The binders in this study covered a mixed surface on a DUF3168 domain-containing protein from Micromonospora. Part of it was loop, studded with acidic and aromatic side chains, and part was helix, with both greasy and polar groups on display. We began with a three-helix minibinder of 78 residues.

Target sequence: MFTLVSPAVLDDWKRLAARVRDTLAEAGLPVATENEPDYFAGVTVDVDPGDDEAGGVFVLWRPHRRLGNAVAESVTEQRIDDPVLRHFGAIAEAMRQAAWSILDSAGFTVADPNTDYRPLQLQVLAGPPE

Starting binder: MEEKFEELAEKVYKKFVERMRYKKKKDSKEIKRDFADLLAFIVQRVLKDGEVNEDVIKAVLEELQEKLDEVLKEMEKE

Backbone model:
């Protein structure tokens, strides 16, 4: 059964995510809106309502759609030796490190996700005091 | 190492399906794309380590994608 955090906790996470989006956008990164319907090249800040280790506020990077499509196709067709996968991973790691540095500089509490469900992502635990 | 990868992939699959069922409004094509994206992150990490046989990785990817297809077909009936 999928158990959700309380509405109060979820509201807190949505507010935190909004501050994360603002900070990353101020740094000049393309940032998806909360209700982005399609593939977005750049930063996505995900608010996961789960009351488990995969719930919380997370930051991930997606490359340009053409690269993203090539990566997804390689996985779907089990072409795991395709160099596009290593290139994808290198981009994601670089942008993860950049986002970490930016958020840390702005006073956010950032951590590695405590879950295998969120590879190459960041978790944001708290913002700076307002 | 193959056993660790298989366990990792199965845990990831279970969490993906759990959240997919909670979110009601994606069509099957979008769901399969989301899963492929997630698997790409997992595969990239495993390939970086270089300790898992590529045939094992391919077999696990195929198995999980087939399992997802079965779940999506069941959901379309409901």
């Amino acid at each position: 059964m999928f158990t959700l955090v309380s509405p109060a906790v979820l509201d807190d996470w949505k507010r935190l995510a909004a501050r994360v989006r603002d900070t990353l956008a101020e740094a000049g990164l393309p940032v998806a809106t909360e209700n982005e319907p399609d593939y977005f090249a750049g930063v996505t800040v995900d608010v996961d309502p789960g009351d488990d280790e995969a719930g919380g506020v997370f930051v991930l990077w997606r490359p340009h759609r053409r690269l993203g499509n090539a990566v997804a196709e390689s996985v779907t067709e089990q072409r795991i030796d395709d160099p596009v996968l290593r290139h994808f991973g290198a981009i994601a790691e670089a942008m993860r490190q950049a986002a970490w540095s930016i958020l840390d500089s702005a006073g956010f509490t950032v951590a590695d996700p405590n879950t295998d469900y969120r590879p190459l992502q960041l978790q944001v635990l708290a913002g700076p005091p307002e | 190492m193959e056993e660790k990868f298989e366990e990792l992939a199965e845990k990831v699959y279970k969490k993906f399906v759990e959240r997919m069922r909670y979110k009601k409004k994606k069509d099957s094509k979008e769901i399969k794309r989301d899963f492929a994206d997630l698997l790409a992150f997992i595969v990239q990490r495993v390939l970086k380590d270089g300790e898992v046989n590529e045939d094992v990785i391919k077999a696990v990817l195929e198995e999980l994608q087939e399992k997802l297809d079965e779940v999506l077909k069941e959901m379309e009936k409901e």

All the structures and binding effects here were computed, not measured. Each mutant was built on the best design so far, which I will call the parent, and compared with it. Replacements were always in the binder.

## Mutant 1: L8Y+F41I

L8Y+F41I was expected to leave affinity for the target intact. In helix 1, Tyr8 kept leucine's contact with target Asp116 and added a hydrogen bond to its backbone. In helix 2, Ile41 met the same hydrophobic patch as phenylalanine, formed by target Phe88, Pro119 and Leu120, so an aromatic ring seemed dispensable there. We kept the starting design.

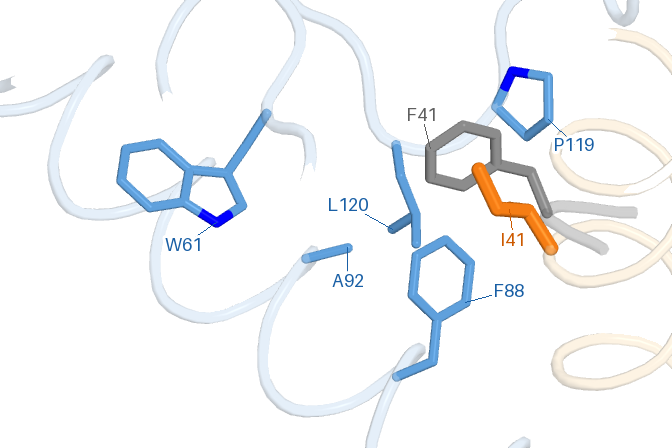
F41I beside target Phe88, Pro119 and Leu120, with the old side chain gray, the new one orange and target residues blue. The close-ups each come from a single predicted structure, whose polar contacts are dashed; a bond that most other predictions lack is treated as absent in the text.

## Mutant 2: A40L+E62L

Relative to the parent, A40L+E62L was predicted to bind about the same. Ala40 had rested against target Phe88, and the longer leucine also reached Val71 and Val75. Position 62, in helix 3, only grazed target Gln78 with either side chain. The extra hydrophobic contact brought no predicted gain, and the parent stayed.

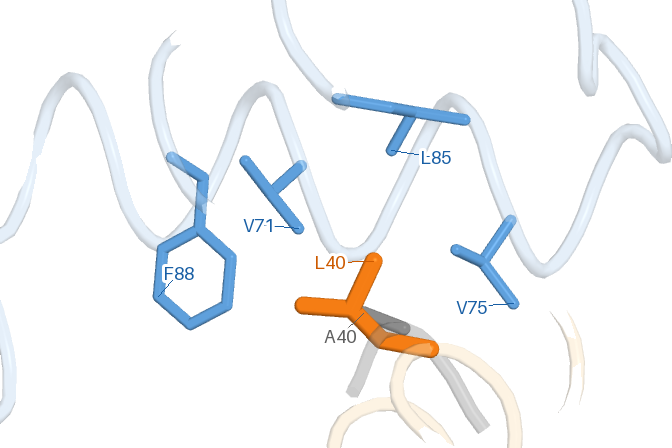
A40L among target Val71, Val75, Leu85 and Phe88.

## Mutant 3: L39A+Q65E

With L39A+Q65E in place, predicted binding was about the same as the parent's. Shortening Leu39 gave up most of its contact with target Val75, and Glu65 lost the glutamine's hydrogen bond to target Gln78. Either those contacts mattered little, or a new salt bridge from binder Asp34 to target Arg62 helped compensate. Neither replacement was kept.

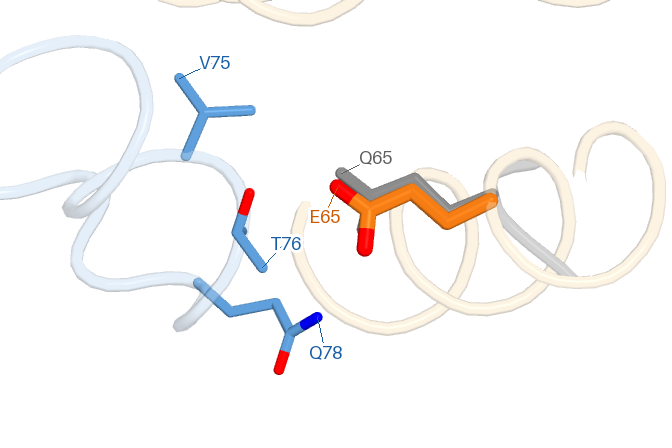
Q65E near target Val75, Thr76 and Gln78.

## Mutant 4: I42V+E62D

Bearing I42V+E62D, the binder was predicted to bind with unchanged strength. Valine, though smaller, settled against target Pro119, which Ile42 had only brushed. Asp62 remained on the fringe by target Gln78. These were conservative changes at the margin, and we moved on without them.

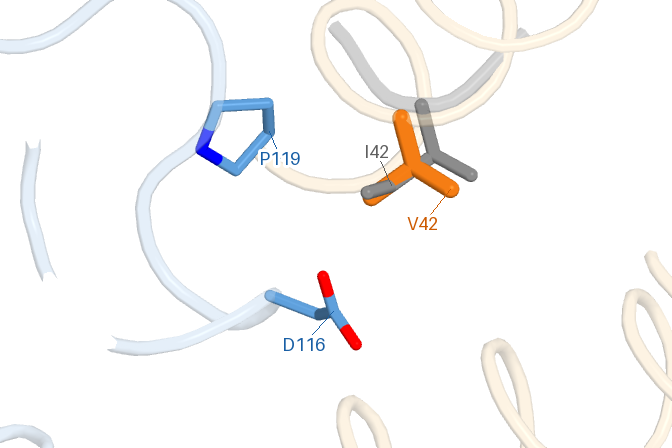
I42V near target Asp116 and Pro119.

## Mutant 5: L47G+K58R

L47G+K58R was neutral for computed binding. Glycine removed the contact between Leu47 and target Ile80. In helix 3, Arg58 lay along target Gln78 and Ile80 as lysine had, and added a hydrogen bond to the Gln78 backbone. Loss and gain may have cancelled, and the parent stood.

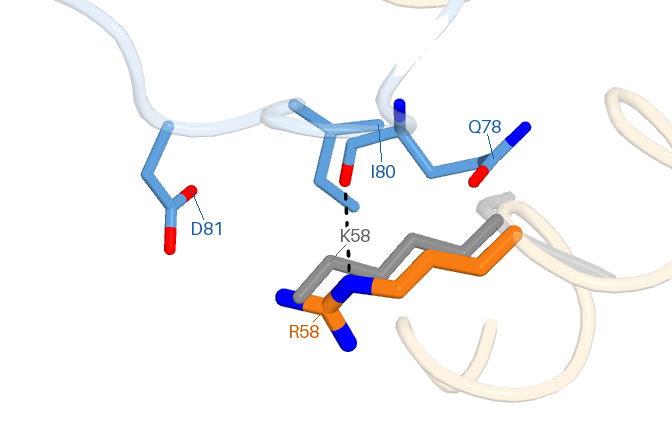
K58R beside target Gln78, Ile80 and Asp81.

## Mutant 6: K15Y+K58H

K15Y+K58H was expected to lower affinity. Lys15, in helix 1, had formed salt bridges with target Asp52 and Glu53. Tyrosine traded them for a hydrogen bond to Glu53 while still touching Ala54 and Tyr117. His58 kept the lysine's contacts and hydrogen-bonded to the backbone of target Gln78. Binder Arg19 also lost contact with target Tyr117, so the rigid ring at 15 may have disturbed its surroundings, although histidine could share the blame. We dropped both.

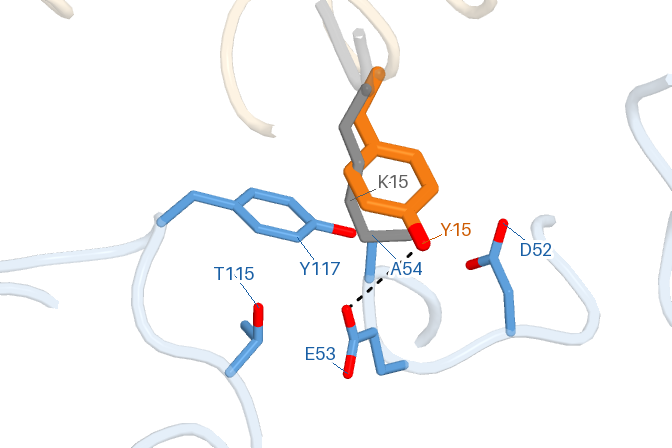
K15Y near target Asp52, Glu53, Ala54 and Tyr117.

## Mutant 7: F16H+R19K

Compared with the parent, F16H+R19K was predicted to bind worse. Position 16 hardly reached target Tyr117 before or after. Arg19, however, had bridged target Asp48 and Asp52 while lying against Phe2 and Tyr117, and lysine lost both Asp52 and Phe2. Arginine's broad guanidinium group may span this acidic site better than an amine, though a polar histidine at 16 might also have unsettled the binder. The pair was discarded.

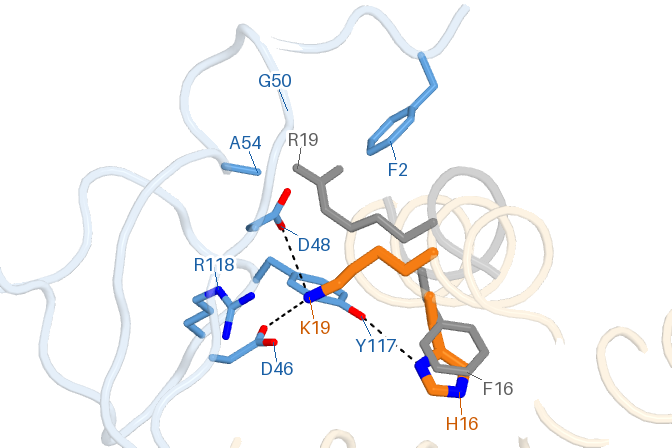
F16H+R19K near target Phe2, Asp48, Tyr117 and Arg118.

## Mutant 8: E18D+L47F

With E18D+L47F, modelled binding was about as strong as before. The shorter Asp18 still touched target Phe2 and no longer sat close to the like charge of Asp52. Phe47 left target Ile80 and only skimmed Asp81 and Arg86. The parent remained in place.

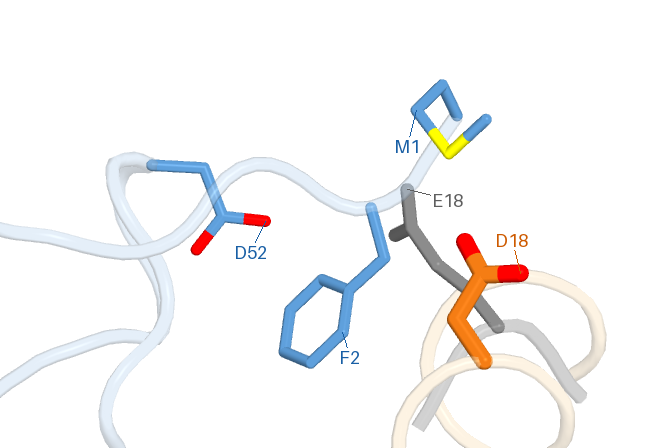
E18D near target Met1, Phe2 and Asp52.

## Mutant 9: R19N+A40Y

Carrying R19N+A40Y, the binder was predicted to bind less strongly. Short, neutral Asn19 lost the salt bridges to target Asp48 and Asp52 and scarcely reached the surface. Tyr40 spread beyond target Phe88 to Val71, Val75, Leu85 and Leu120. As in mutant 7, losing the arginine was a plausible cause, but the bulk at 40 could not be excluded. We kept neither.

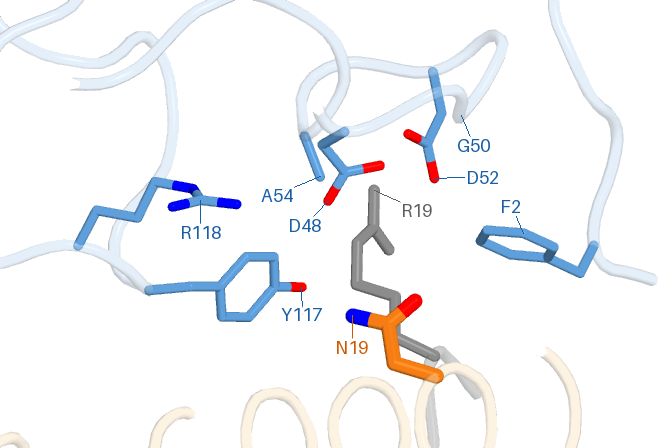
R19N near target Phe2, Asp48, Asp52 and Tyr117.

## Mutant 10: E18R+R19P

E18R+R19P was strongly unfavorable for predicted binding. The complex could not be placed reliably, so there were no new contacts to interpret. Proline removed the arginine that had engaged the target's acidic loop, and it tends to break helices. That probably outweighed anything gained by putting a positive charge at 18, near target Asp52. The parent stayed.

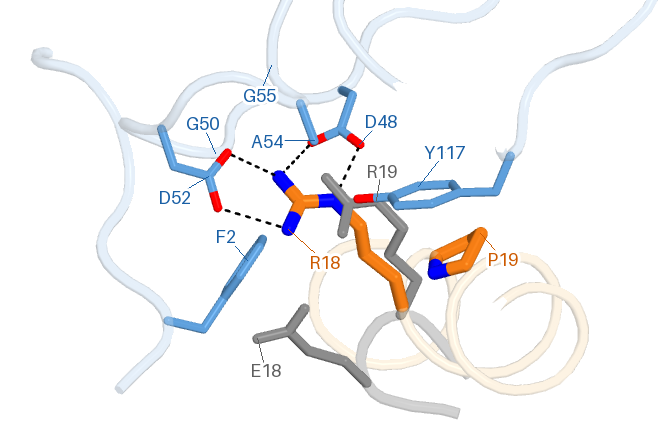
E18R+R19P with target Phe2, Asp48, Asp52 and Tyr117.

## Mutant 11: Y22A+L38I

Y22A+L38I was expected to preserve affinity. Tyr22, in helix 1, had covered target Phe2, Leu4 and Pro49, whereas alanine retained only Phe2. In helix 2, Ile38 met target Tyr117 and Pro119 just as leucine had. The large ring at 22 apparently contributed less than its footprint suggested. We carried neither forward.

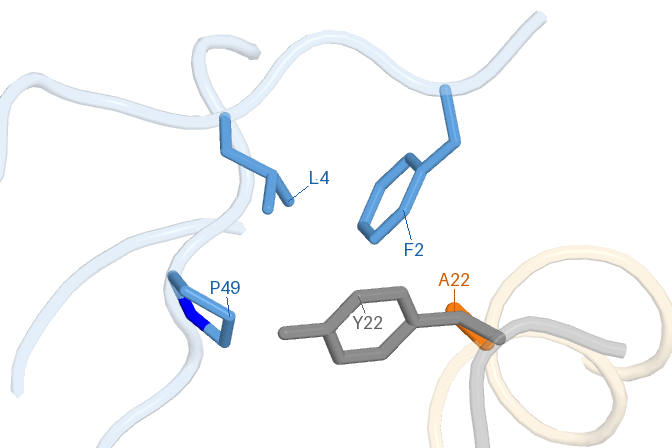
Y22A beside target Phe2, Leu4 and Pro49.

## Mutant 12: K15M+A36K

Relative to the parent, K15M+A36K was predicted to bind better. Met15 gave up the lysine's salt bridges but kept its contacts with target Glu53, Ala54 and Tyr117, suggesting that a slim, flexible chain could serve without a charge. In helix 2, Ala36 had touched only target Ala72, while lysine extended to Val75 and hydrogen-bonded to Thr76. We could not divide the credit, and the pair became the new parent.

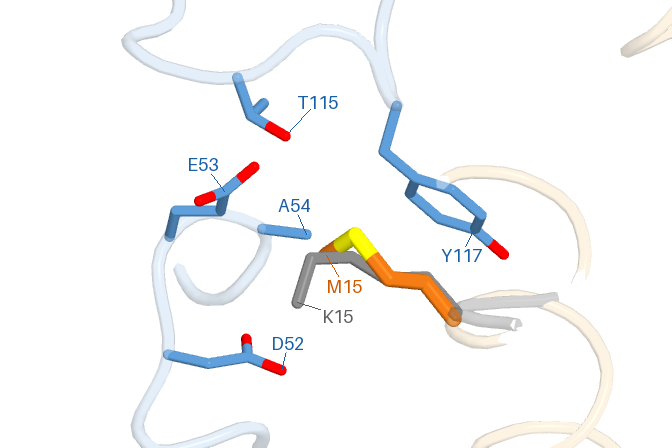
K15M near target Asp52, Glu53, Ala54 and Tyr117.

## Mutant 13: E18N+L38M

With E18N+L38M in place, predicted binding was far weaker than the parent's. Asn18 lost the contact with target Phe2, and Met38 lost that with Tyr117. Binder Lys11, Met15 and Arg19 shed contacts too, as though helix 1 had shifted. The contacts did not explain why such mild replacements cost so much, when aspartate and isoleucine had been tolerated at these positions. Both were dropped.

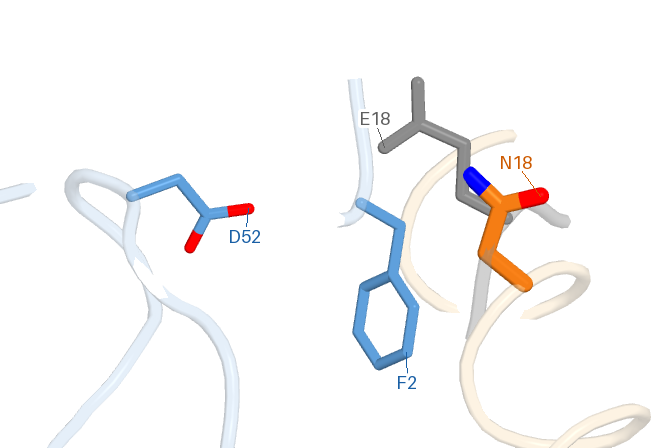
E18N near target Phe2 and Asp52.

## Mutant 14: L47E+Q65E

Bearing L47E+Q65E, the binder was predicted to hold the target as well as before. Glu47 largely withdrew from target Ile80 and only brushed Asp81. Glu65 lost the hydrogen bond that glutamine now made to the backbone of target Val75. As in mutant 3, Gln65 looked expendable. The parent was unchanged.

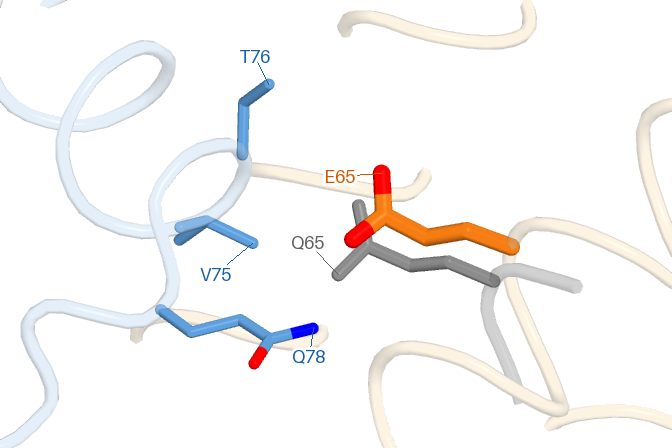
Q65E beside target Val75, Thr76 and Gln78.

## Mutant 15: F16I+D37W

F16I+D37W was highly unfavorable for computed binding. Ile16 lost even the phenylalanine's slight contact with target Tyr117. Trp37, in helix 2, exchanged a salt bridge to target Arg62 for broad contact that included Tyr39, Arg62, Val71 and Phe88, plus a hydrogen bond to the Gly68 backbone. Yet binder Lys11, Val12 and Met15 all lost contacts. The indole may have wedged the binder out of position, or helix 1 may have needed Phe16. We discarded the pair.

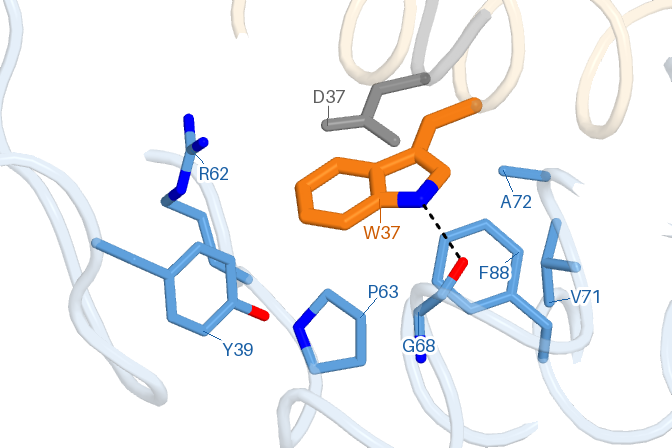
D37W among target Tyr39, Arg62, Gly68, Val71 and Phe88.

## Mutant 16: F41L+E66G

F41L+E66G was expected to raise affinity. Leu41 stayed against target Phe88 and Pro119 but lost Leu120, while position 66, in helix 3, had no lasting target contact either way. Elsewhere, binder Phe16 reached target Tyr117, Lys23 paired with target Asp46, and Asp37 exchanged target Arg62 for Phe88. The binder may have seated itself better, but the contacts at the replaced positions did not explain the gain. This became the parent.

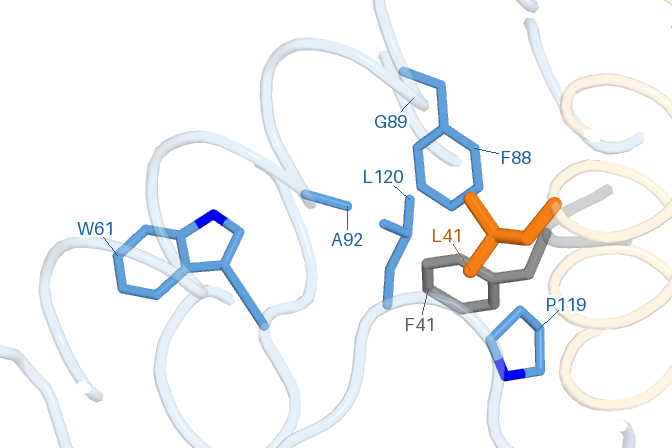
F41L beside target Phe88, Pro119 and Leu120.

## Mutant 17: L47K+E54D

Compared with that parent, L47K+E54D was expected to bind better. Lys47 kept leucine's contact with target Ile80 and added a salt bridge to Asp81, so both its hydrocarbon stem and its charged tip found partners. Asp54, in helix 3, still touched Ile80, although it lay near the like charge of Asp81. Mutants with glycine, phenylalanine or glutamate at 47 had all been neutral, making the salt bridge an attractive explanation, though we never tested lysine alone. Both replacements were carried forward.

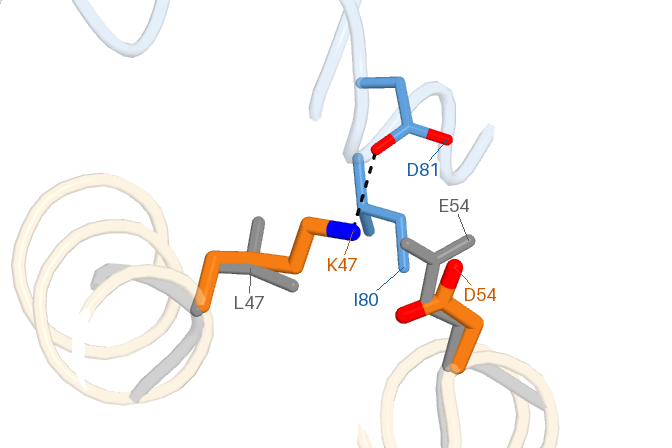
L47K+E54D beside target Ile80 and Asp81.

## Mutant 18: R33F+A40E

With R33F+A40E, modelled binding was much weaker than the parent's. Arg33, in helix 2, had lain against target Tyr39 and hydrogen-bonded to Asn69, whereas phenylalanine only grazed Tyr39. Glu40 put a charge among target Val71, Val75 and Phe88, where leucine had been tolerated. Stripping water from a carboxylate in such a greasy spot is costly, and either change could have hurt. The parent stood.

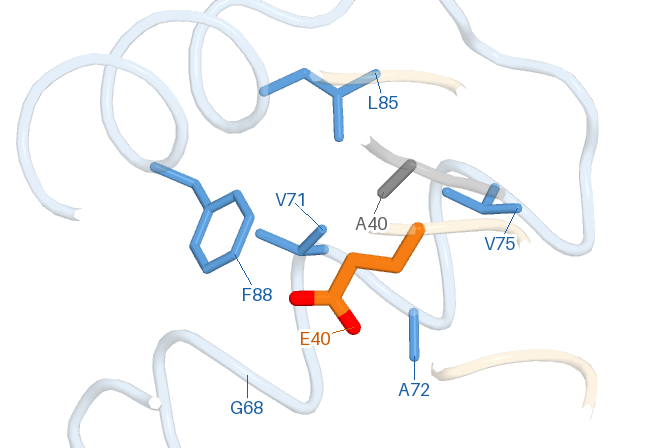
A40E among target Val71, Val75, Leu85 and Phe88.

## What the target wanted

The best design was mutant 17, carrying K15M+A36K+F41L+L47K+E54D+E66G. It was predicted to bind far better than the starting design, with a confidently modelled interface.

Final binder: MEEKFEELAEKVYKMFVERMRYKKKKDSKEIKRDFKDLLALIVQRVKKDGEVNDDVIKAVLEELQGKLDEVLKEMEKE

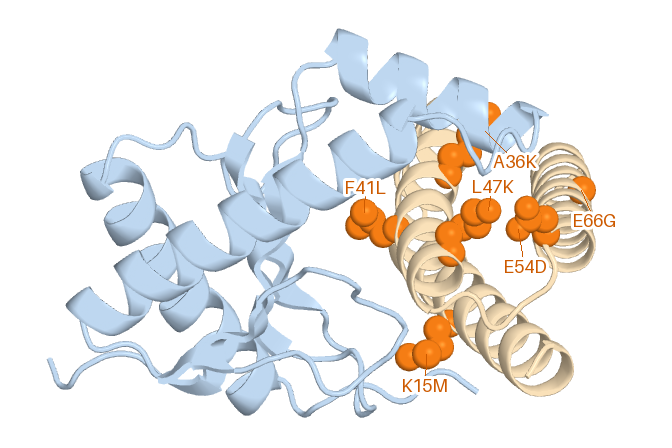
The final complex, with the target pale blue, the binder pale orange and side chains that differ from the start as orange spheres.

Because replacements came in pairs, the lessons for single positions remained inferences. On helix 1, the predictions favored Arg19 against target Asp48 and Asp52, flexible Met15 beside target Tyr117, and keeping Phe16 and an acidic residue at 18.

On helix 2, they favored aliphatic side chains against the target's hydrophobic patch: leucine or isoleucine at 38 by Tyr117 and Pro119, alanine or leucine at 40 by Phe88, and leucine at 41. Around these, they favored long, basic side chains with polar partners on the target, with Arg33 reaching Asn69, Lys36 reaching Thr76 and Lys47 reaching Asp81. Binder positions 22, 39, 62 and 65 appeared forgiving.

The predictions argued against replacing Arg19, above all with proline, and against a charge at 40, methionine at 38, or large rings at 15, 33, 37 and 40. A bigger footprint was not enough; the designs predicted to bind best matched the side chain's shape and charge to the surface beneath it.